User: The target is a branched-chain amino acid ABC transporter ATP-binding protein from Cyanobacteriota.

Target sequence: MEVPPPPSITPRQMNLLRVVASMAWSDGELATEEVNVMLDQFSRLFAKQEQQQQELQQELRDYLMQNIPLEELIPKLETQPERELVLILGYEVINSSSRTPDEPKINPDEAAAYQKLLDLLNLPSEVVERLEVEMDNPSDSKAQLIETITRKLGEFIHK

Starting minibinder: SVLDKLVKKMKEKGFSDKDIQEFKELFNEWVKDGFLDKKQRKYYLENPDDLIEHFENRLKRKR

Predicted starting complex, target first:
């Protein structure tokens, strides 16, 4: 019986990716192909060469495809900037659901999911108000959502 | 300890003191954050080359 290896990226980075993965694909809205694109994009954040990207992609699959609830993952975010990033990305995921022109701007299920995320993150209200001013329009497609998540993760990790 | 045995083997394999220190810090983080539990540590005590190779692959990604 094989024992999984520990992550080759730092535990803090892996925990951040687990939160993002849980938000982005735990409800089953992404197809298998879209999950594979995200795993490839995540691997490119940490490796420059294709061989190493492919090896890391398998590691990320092993760690990110576990069903760990957000309630267990979010407390492991040790810093306020990590929690701020998660709120921004969570907003993108929650509001990326297709909307028809007839729907309210914020439907009740999206509002409840966002409030739950706020409760888990426990950010000061003034921080939340500041971040909400900066929150962008929802993504128009799954491909745009994936690009946005990957870009913002990359900007945070490489700062 | 498991860490001491792994470090001894890394010295025998010619790892630099800098890389060994990085490994020690990463090992302790893995244990602290639950990424290297008791079952995993027992496995790698018996199979130290597997963890050392895993760490080498991480080093290759950096350079």
């Amino acid at each position: 019986m094989e024992v999984p290896p520990p992550p080759s990226i730092t535990p803090r980075q892996m925990n951040l990716l687990r939160v993002v993965a849980s938000m982005a694909w735990s409800d089953g809205e992404l197809a298998t192909e879209e999950v594979n694109v995200m795993l490839d994009q995540f691997s490119r954040l940490f490796a420059k060469q294709e061989q190493q990207q492919q090896e890391l992609q398998q590691e990320l699959r092993d760690y990110l495809m576990q069903n760990i609830p957000l309630e267990e993952l979010i407390p492991k975010l040790e810093t306020q900037p990590e929690r701020e990033l998660v709120l921004i990305l969570g907003y993108e995921v929650i509001n990326s659901s297709s909307r028809t022109p007839d729907e309210p701007k914020i439907n009740p299920d999206e509002a409840a999911a966002y409030q739950k995320l706020l409760d888990l993150l426990n950010l000061p209200s003034e921080v939340v108000e500041r971040l909400e001013v900066e929150m962008d329009n929802p993504s128009d497609s799954k491909a745009q959502l994936i690009e946005t998540i990957t870009r913002k993760l990359g900007e945070f990790i490489h700062k | 300890s498991v860490l001491d045995k792994l470090v001894k083997k890394m010295k025998e394999k010619g790892f630099s003191d800098k890389d060994i220190q990085e490994f020690k810090e990463l090992f302790n983080e893995w244990v602290k954050d639950g990424f290297l539990d008791k079952k995993q540590r027992k496995y790698y005590l018996e199979n130290p080359d597997d963890l050392i190779e895993h760490f080498e692959n991480r080093l290759k990604r950096k350079r």

All structures and binding outcomes discussed here are computed predictions, not measurements. Would p.Phe35Val in the binder help or hurt the interaction with the target?

Model: Hurt, by prediction. Phe35, in a binder loop, rests against target Pro7, Pro11, Met14, Arg18 and Tyr63. With valine, no reliable binding arrangement emerges, probably because the short side chain cannot span that patch. The starting design remains the incumbent, the best so far.

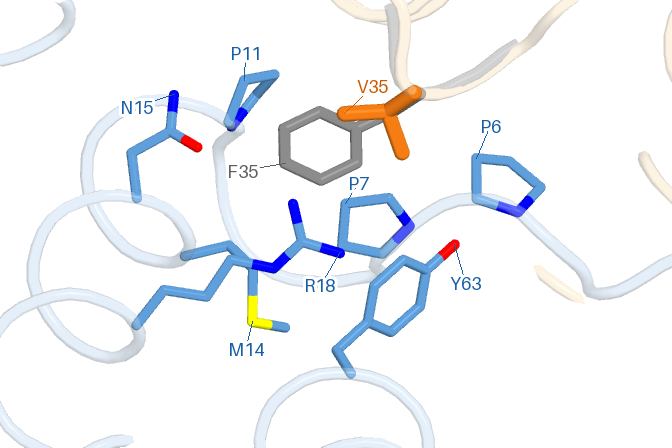
p.Phe35Val overlaid on the earlier pose near target Pro11, Met14 and Tyr63, with the old side chain gray, the new one orange and target residues blue. Each close-up shows one of several predicted models, with close polar atoms joined by dashes; the text goes by what most predictions agree on, which may be fewer bonds.

User: Does p.Phe35Thr help or hurt?

Model: It is predicted to hurt, and is dropped. The binder's placement again becomes uncertain. Threonine is about valine's size, and its hydroxyl apparently cannot make up for the missing ring.

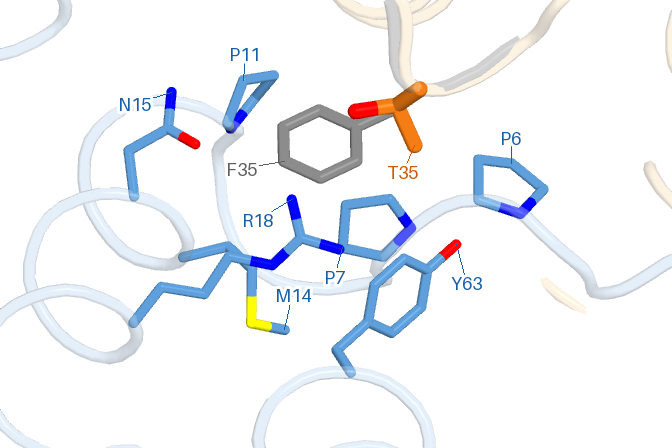
p.Phe35Thr overlaid on the earlier pose near target Pro11, Met14 and Tyr63.

User: Suppose I introduce p.Gln40Glu. What happens to binding?

Model: Predicted binding decreases, so Gln40 stays. From binder helix 3, it touches target Val3 and hydrogen-bonds to the Pro4 backbone. Glutamate gives no dependable pose, perhaps because it cannot donate a hydrogen bond to a backbone carbonyl.

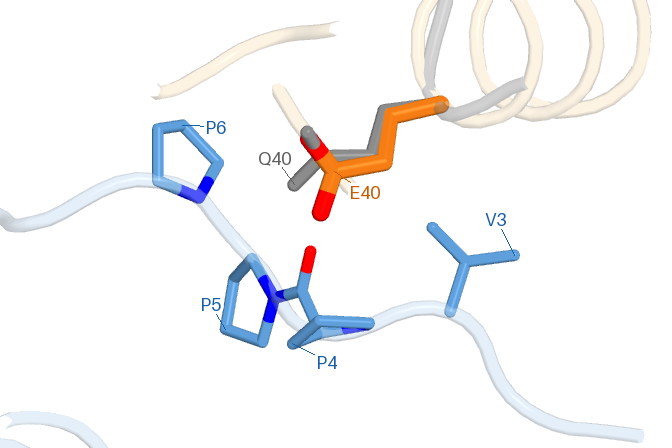
p.Gln40Glu overlaid on the earlier pose beside target Val3 through Pro6.

User: Would p.Gln40Arg help or hurt the interaction?

Model: Hurt, as modelled, and the incumbent stands. The complex is again uncertain. Arginine can donate hydrogen bonds but is longer and charged, which suggests that glutamine's compact, neutral amide better suits the target backbone.

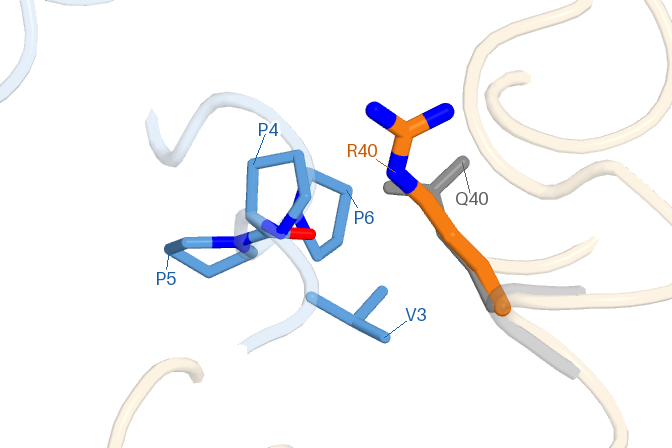
p.Gln40Arg overlaid on the earlier pose beside target Val3 through Pro6.

User: Does p.Glu46Lys help or hurt?

Model: It hurts in the prediction and is discarded. Glu46, in binder helix 3, has no consistent target contact, yet reversing its charge leaves no convincing pose. The contacts do not explain this.

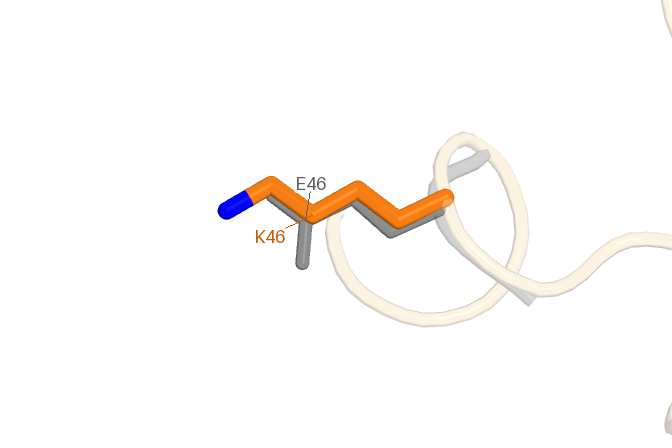
p.Glu46Lys overlaid on the earlier pose, with no target residue close enough to draw.

User: What happens to binding with p.Arg61Ile?

Model: Predicted binding stays about the same, so the incumbent holds. Arg61, in binder helix 4, hydrogen-bonds to the backbone and side chain of target Ser8 and lies against Ala47 and Gln52. Isoleucine keeps only the Ala47 and Gln52 contacts. Binder Trp30 also loses its hydrogen bond to target Pro7, and binder His54 its contact with Ser8. Nonpolar packing may offset these losses.

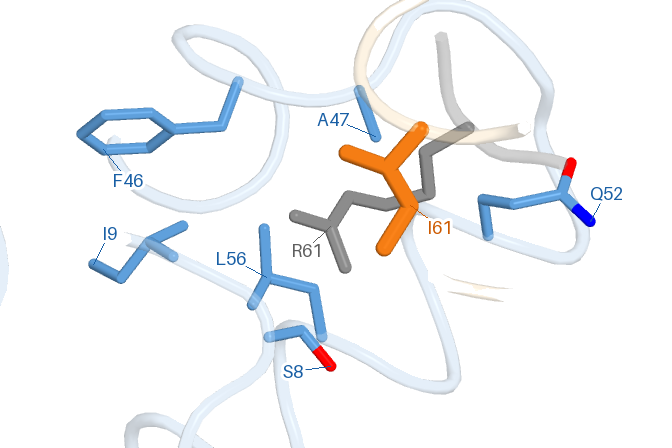
p.Arg61Ile near target Ser8, Phe46, Ala47 and Gln52.

User: Would p.Lys39Ile help or hurt the interaction?

Model: Neither, really, in the prediction, and it is not kept. Lys39, in binder helix 3, only grazes target Met1 and Val3, and isoleucine just brushes Val3, so there is probably little to gain or lose.

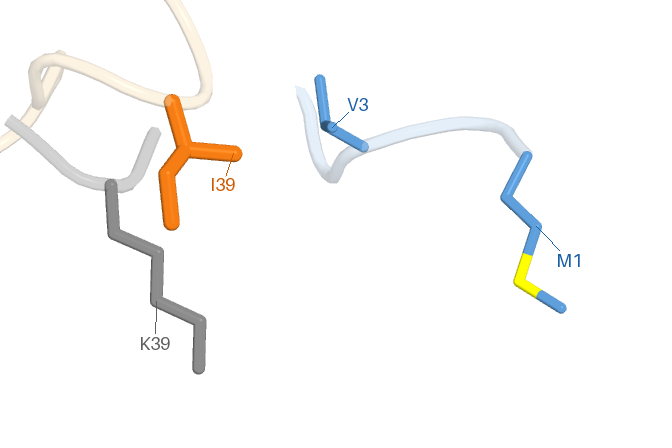
p.Lys39Ile beside target Met1 and Val3.

User: Does p.Leu36Tyr help or hurt?

Model: It is expected to hurt, so leucine stays. This binder loop residue sits against target Pro6, and with tyrosine the binder cannot be placed reliably. The larger ring may not fit there.

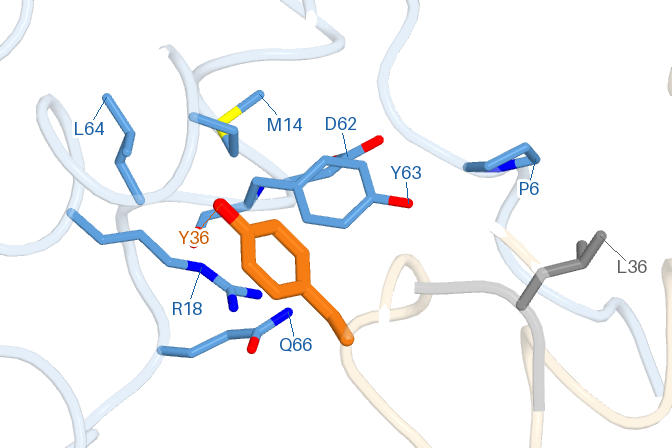
p.Leu36Tyr overlaid on the earlier pose near target Pro6, Met14 and Tyr63.

User: The next step introduces p.Tyr44Met. What happens to binding?

Model: Computed binding decreases, and the substitution is dropped. Tyr44, in binder helix 3, only skims target Val3 through Pro6, yet methionine leaves the pose in doubt. Such light contacts do not readily explain the loss.

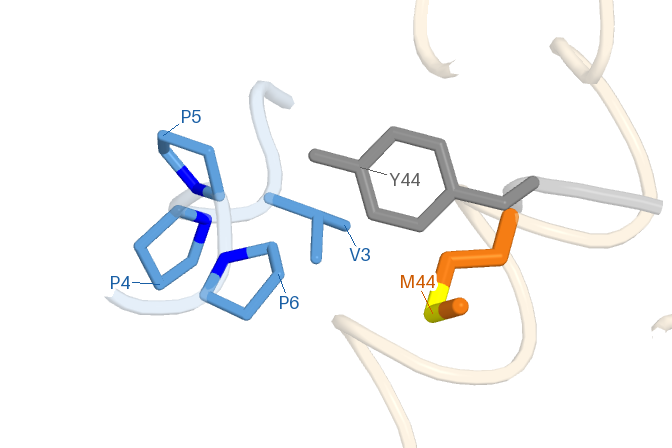
p.Tyr44Met overlaid on the earlier pose along target Val3 through Pro6.

User: Would p.Arg58Phe help or hurt the interaction?

Model: Help, by prediction, and this variant becomes the incumbent. Arg58, in binder helix 4, hydrogen-bonds to the target's Ser8 backbone, whereas phenylalanine lies against Ile9 and Thr10. Covering their nonpolar surfaces plausibly outweighs the lost bond. Nearby, binder His54 takes over from Trp30 in bonding to the target's Pro7 backbone but loses contact with Ser8, and binder Arg61 leaves target Ala47.

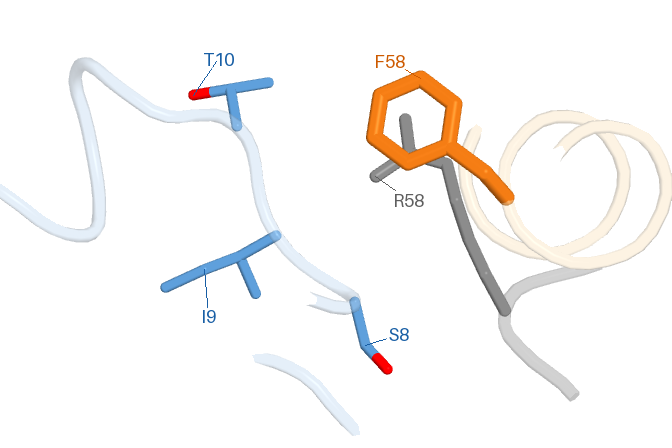
p.Arg58Phe beside target Ser8, Ile9 and Thr10.

User: Does p.Asp33Phe help or hurt?

Model: It helps in the prediction and is carried forward. In the incumbent, Asp33 of binder helix 2 touches target Pro11 and hydrogen-bonds to Asn15. Phenylalanine gives up that bond but contacts Pro11, Arg12, Asn15 and Lys76. Proline and the hydrocarbon stems of arginine and lysine probably offer a good surface for a ring.

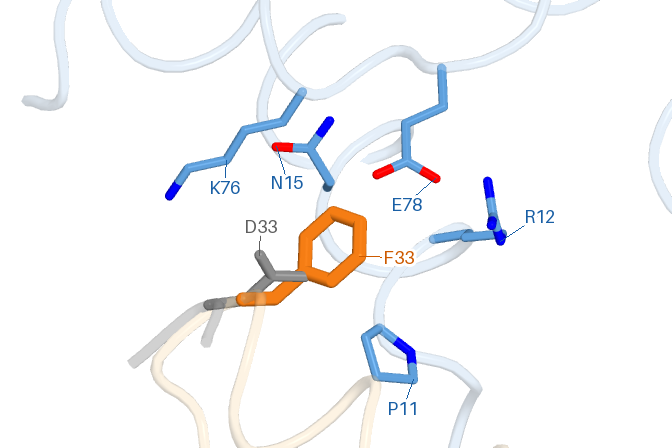
p.Asp33Phe among target Pro11, Arg12, Asn15 and Lys76.

User: Suppose I introduce p.His54Gln. What happens to binding?

Model: Modelled binding decreases, so His54 stays. From binder helix 4, it meets target Pro5 and Pro6 and hydrogen-bonds to the Pro6 and Pro7 backbones. Glutamine loses the Pro7 bond while adding contact with target Ser8 and a bond to Glu59. Binder Trp30 regains its Pro7 bond, and binder Tyr44 and Arg61 reach target Pro6 and Leu56, respectively. Given these gains, contacts alone do not explain the result, though a rigid ring may suit the prolines better.

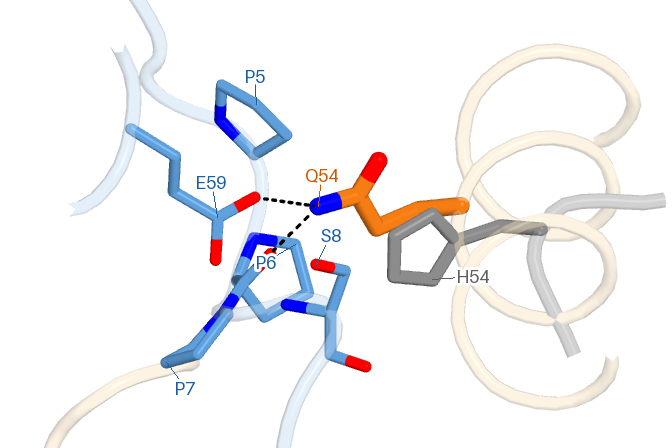
p.His54Gln near target Pro5 through Ser8 and Glu59.

User: Would p.Arg61Ile help or hurt on the present incumbent?

Model: Help, as computed, and it is kept. By now, binder Arg61 holds only a hydrogen bond to the target's Ser8 backbone. Isoleucine instead nestles against target Phe46, Ala47 and Gln52. Compared with the earlier neutral result, arginine has less to lose and isoleucine also reaches Phe46, which may explain the difference.

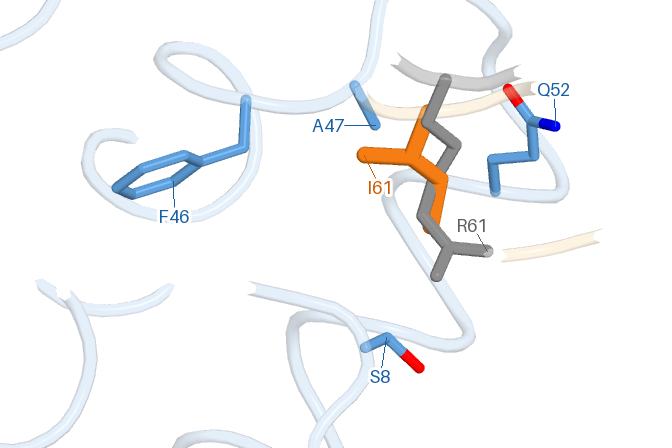
p.Arg61Ile with target Ser8, Phe46, Ala47 and Gln52.

User: Does p.Phe35Tyr help or hurt?

Model: It is predicted to help and joins the incumbent. The ring in the binder loop still meets target Pro7, Pro11, Met14 and Tyr63. Tyrosine trades packing against Arg18 for hydrogen bonds to it and to Asn15. Unlike valine or threonine, it seems to fill the patch while carrying a hydroxyl to the polar rim.

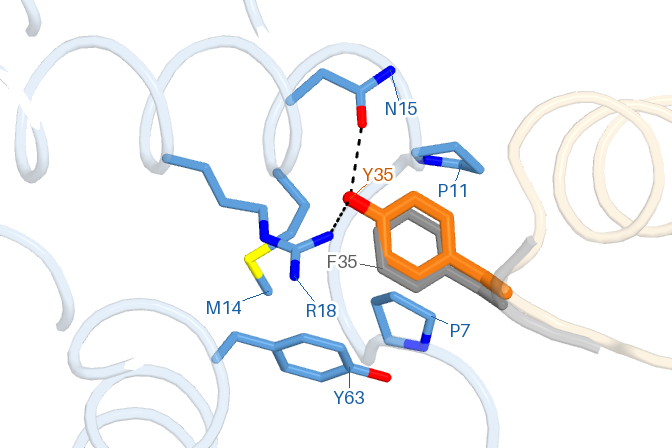
p.Phe35Tyr among target Pro11, Met14, Asn15, Arg18 and Tyr63.

User: What happens to binding with p.Glu29Gln?

Model: Predicted binding decreases, so Glu29 stays. In the incumbent, this binder helix 2 residue touches target Pro11 and Arg12 and forms a salt bridge with the arginine. Glutamine retains only Pro11. Binder Tyr35 gains packing against target Arg18, and binder Lys32 is no longer near the like-charged Arg12, but losing the salt bridge probably matters more.

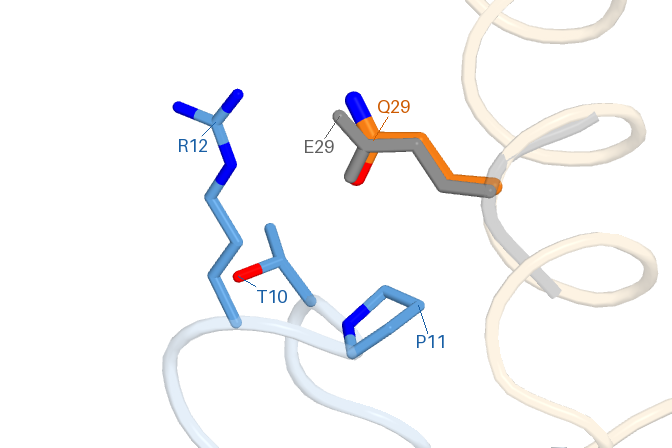
p.Glu29Gln beside target Thr10, Pro11 and Arg12.

User: Would p.Phe33Leu help or hurt the interaction?

Model: Hurt, according to the prediction, and it is dropped. Binder Phe33 now reaches target Pro11, Arg12, Lys76 and Glu78, while leucine reaches only Pro11. Binder Glu29 also stops packing against Arg12. Hydrophobicity alone seems insufficient without the ring's breadth.

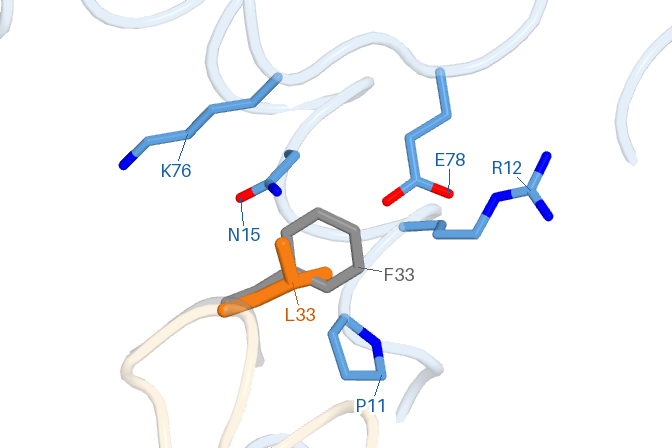
p.Phe33Leu near target Pro11, Arg12, Lys76 and Glu78.

User: Which design comes out best overall?

Model: The one carrying p.Asp33Phe/p.Phe35Tyr/p.Arg58Phe/p.Arg61Ile. It is predicted to bind far better than the start, with a confidently modelled interface.

Its sequence: SVLDKLVKKMKEKGFSDKDIQEFKELFNEWVKFGYLDKKQRKYYLENPDDLIEHFENFLKIKR

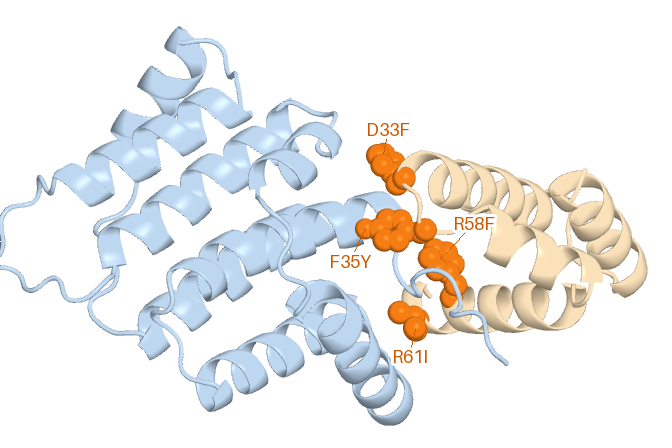
The whole final complex, with the target pale blue, the binder pale orange and side chains that differ from the start as orange spheres.

User: What does this target want from a binder?

Model: The predictions favor rings and nonpolar side chains around the target's proline-rich N-terminal stretch and the helices beside it. On the binder, that means phenylalanine at 33 against target Pro11 and Arg12, tyrosine at 35 to cover Met14 and Tyr63 and bond to Asn15 and Arg18, phenylalanine at 58 over Ile9 and Thr10, and isoleucine at 61 against Phe46. That isoleucine helps only in the step where Phe33 and Phe58 are already present. Binder Trp30, Leu36 and Leu51 surround target Pro6.

They also favor well-placed polar groups: binder Gln40 and His54 for the target backbone, and a negative charge at 29 facing target Arg12.

They disfavor small side chains at binder position 35, leucine at 33, tyrosine at 36, either charge at 40, and glutamine at 29 or 54. Methionine at 44 and lysine at 46 also fare worse, so a position with little target contact is not necessarily free to change.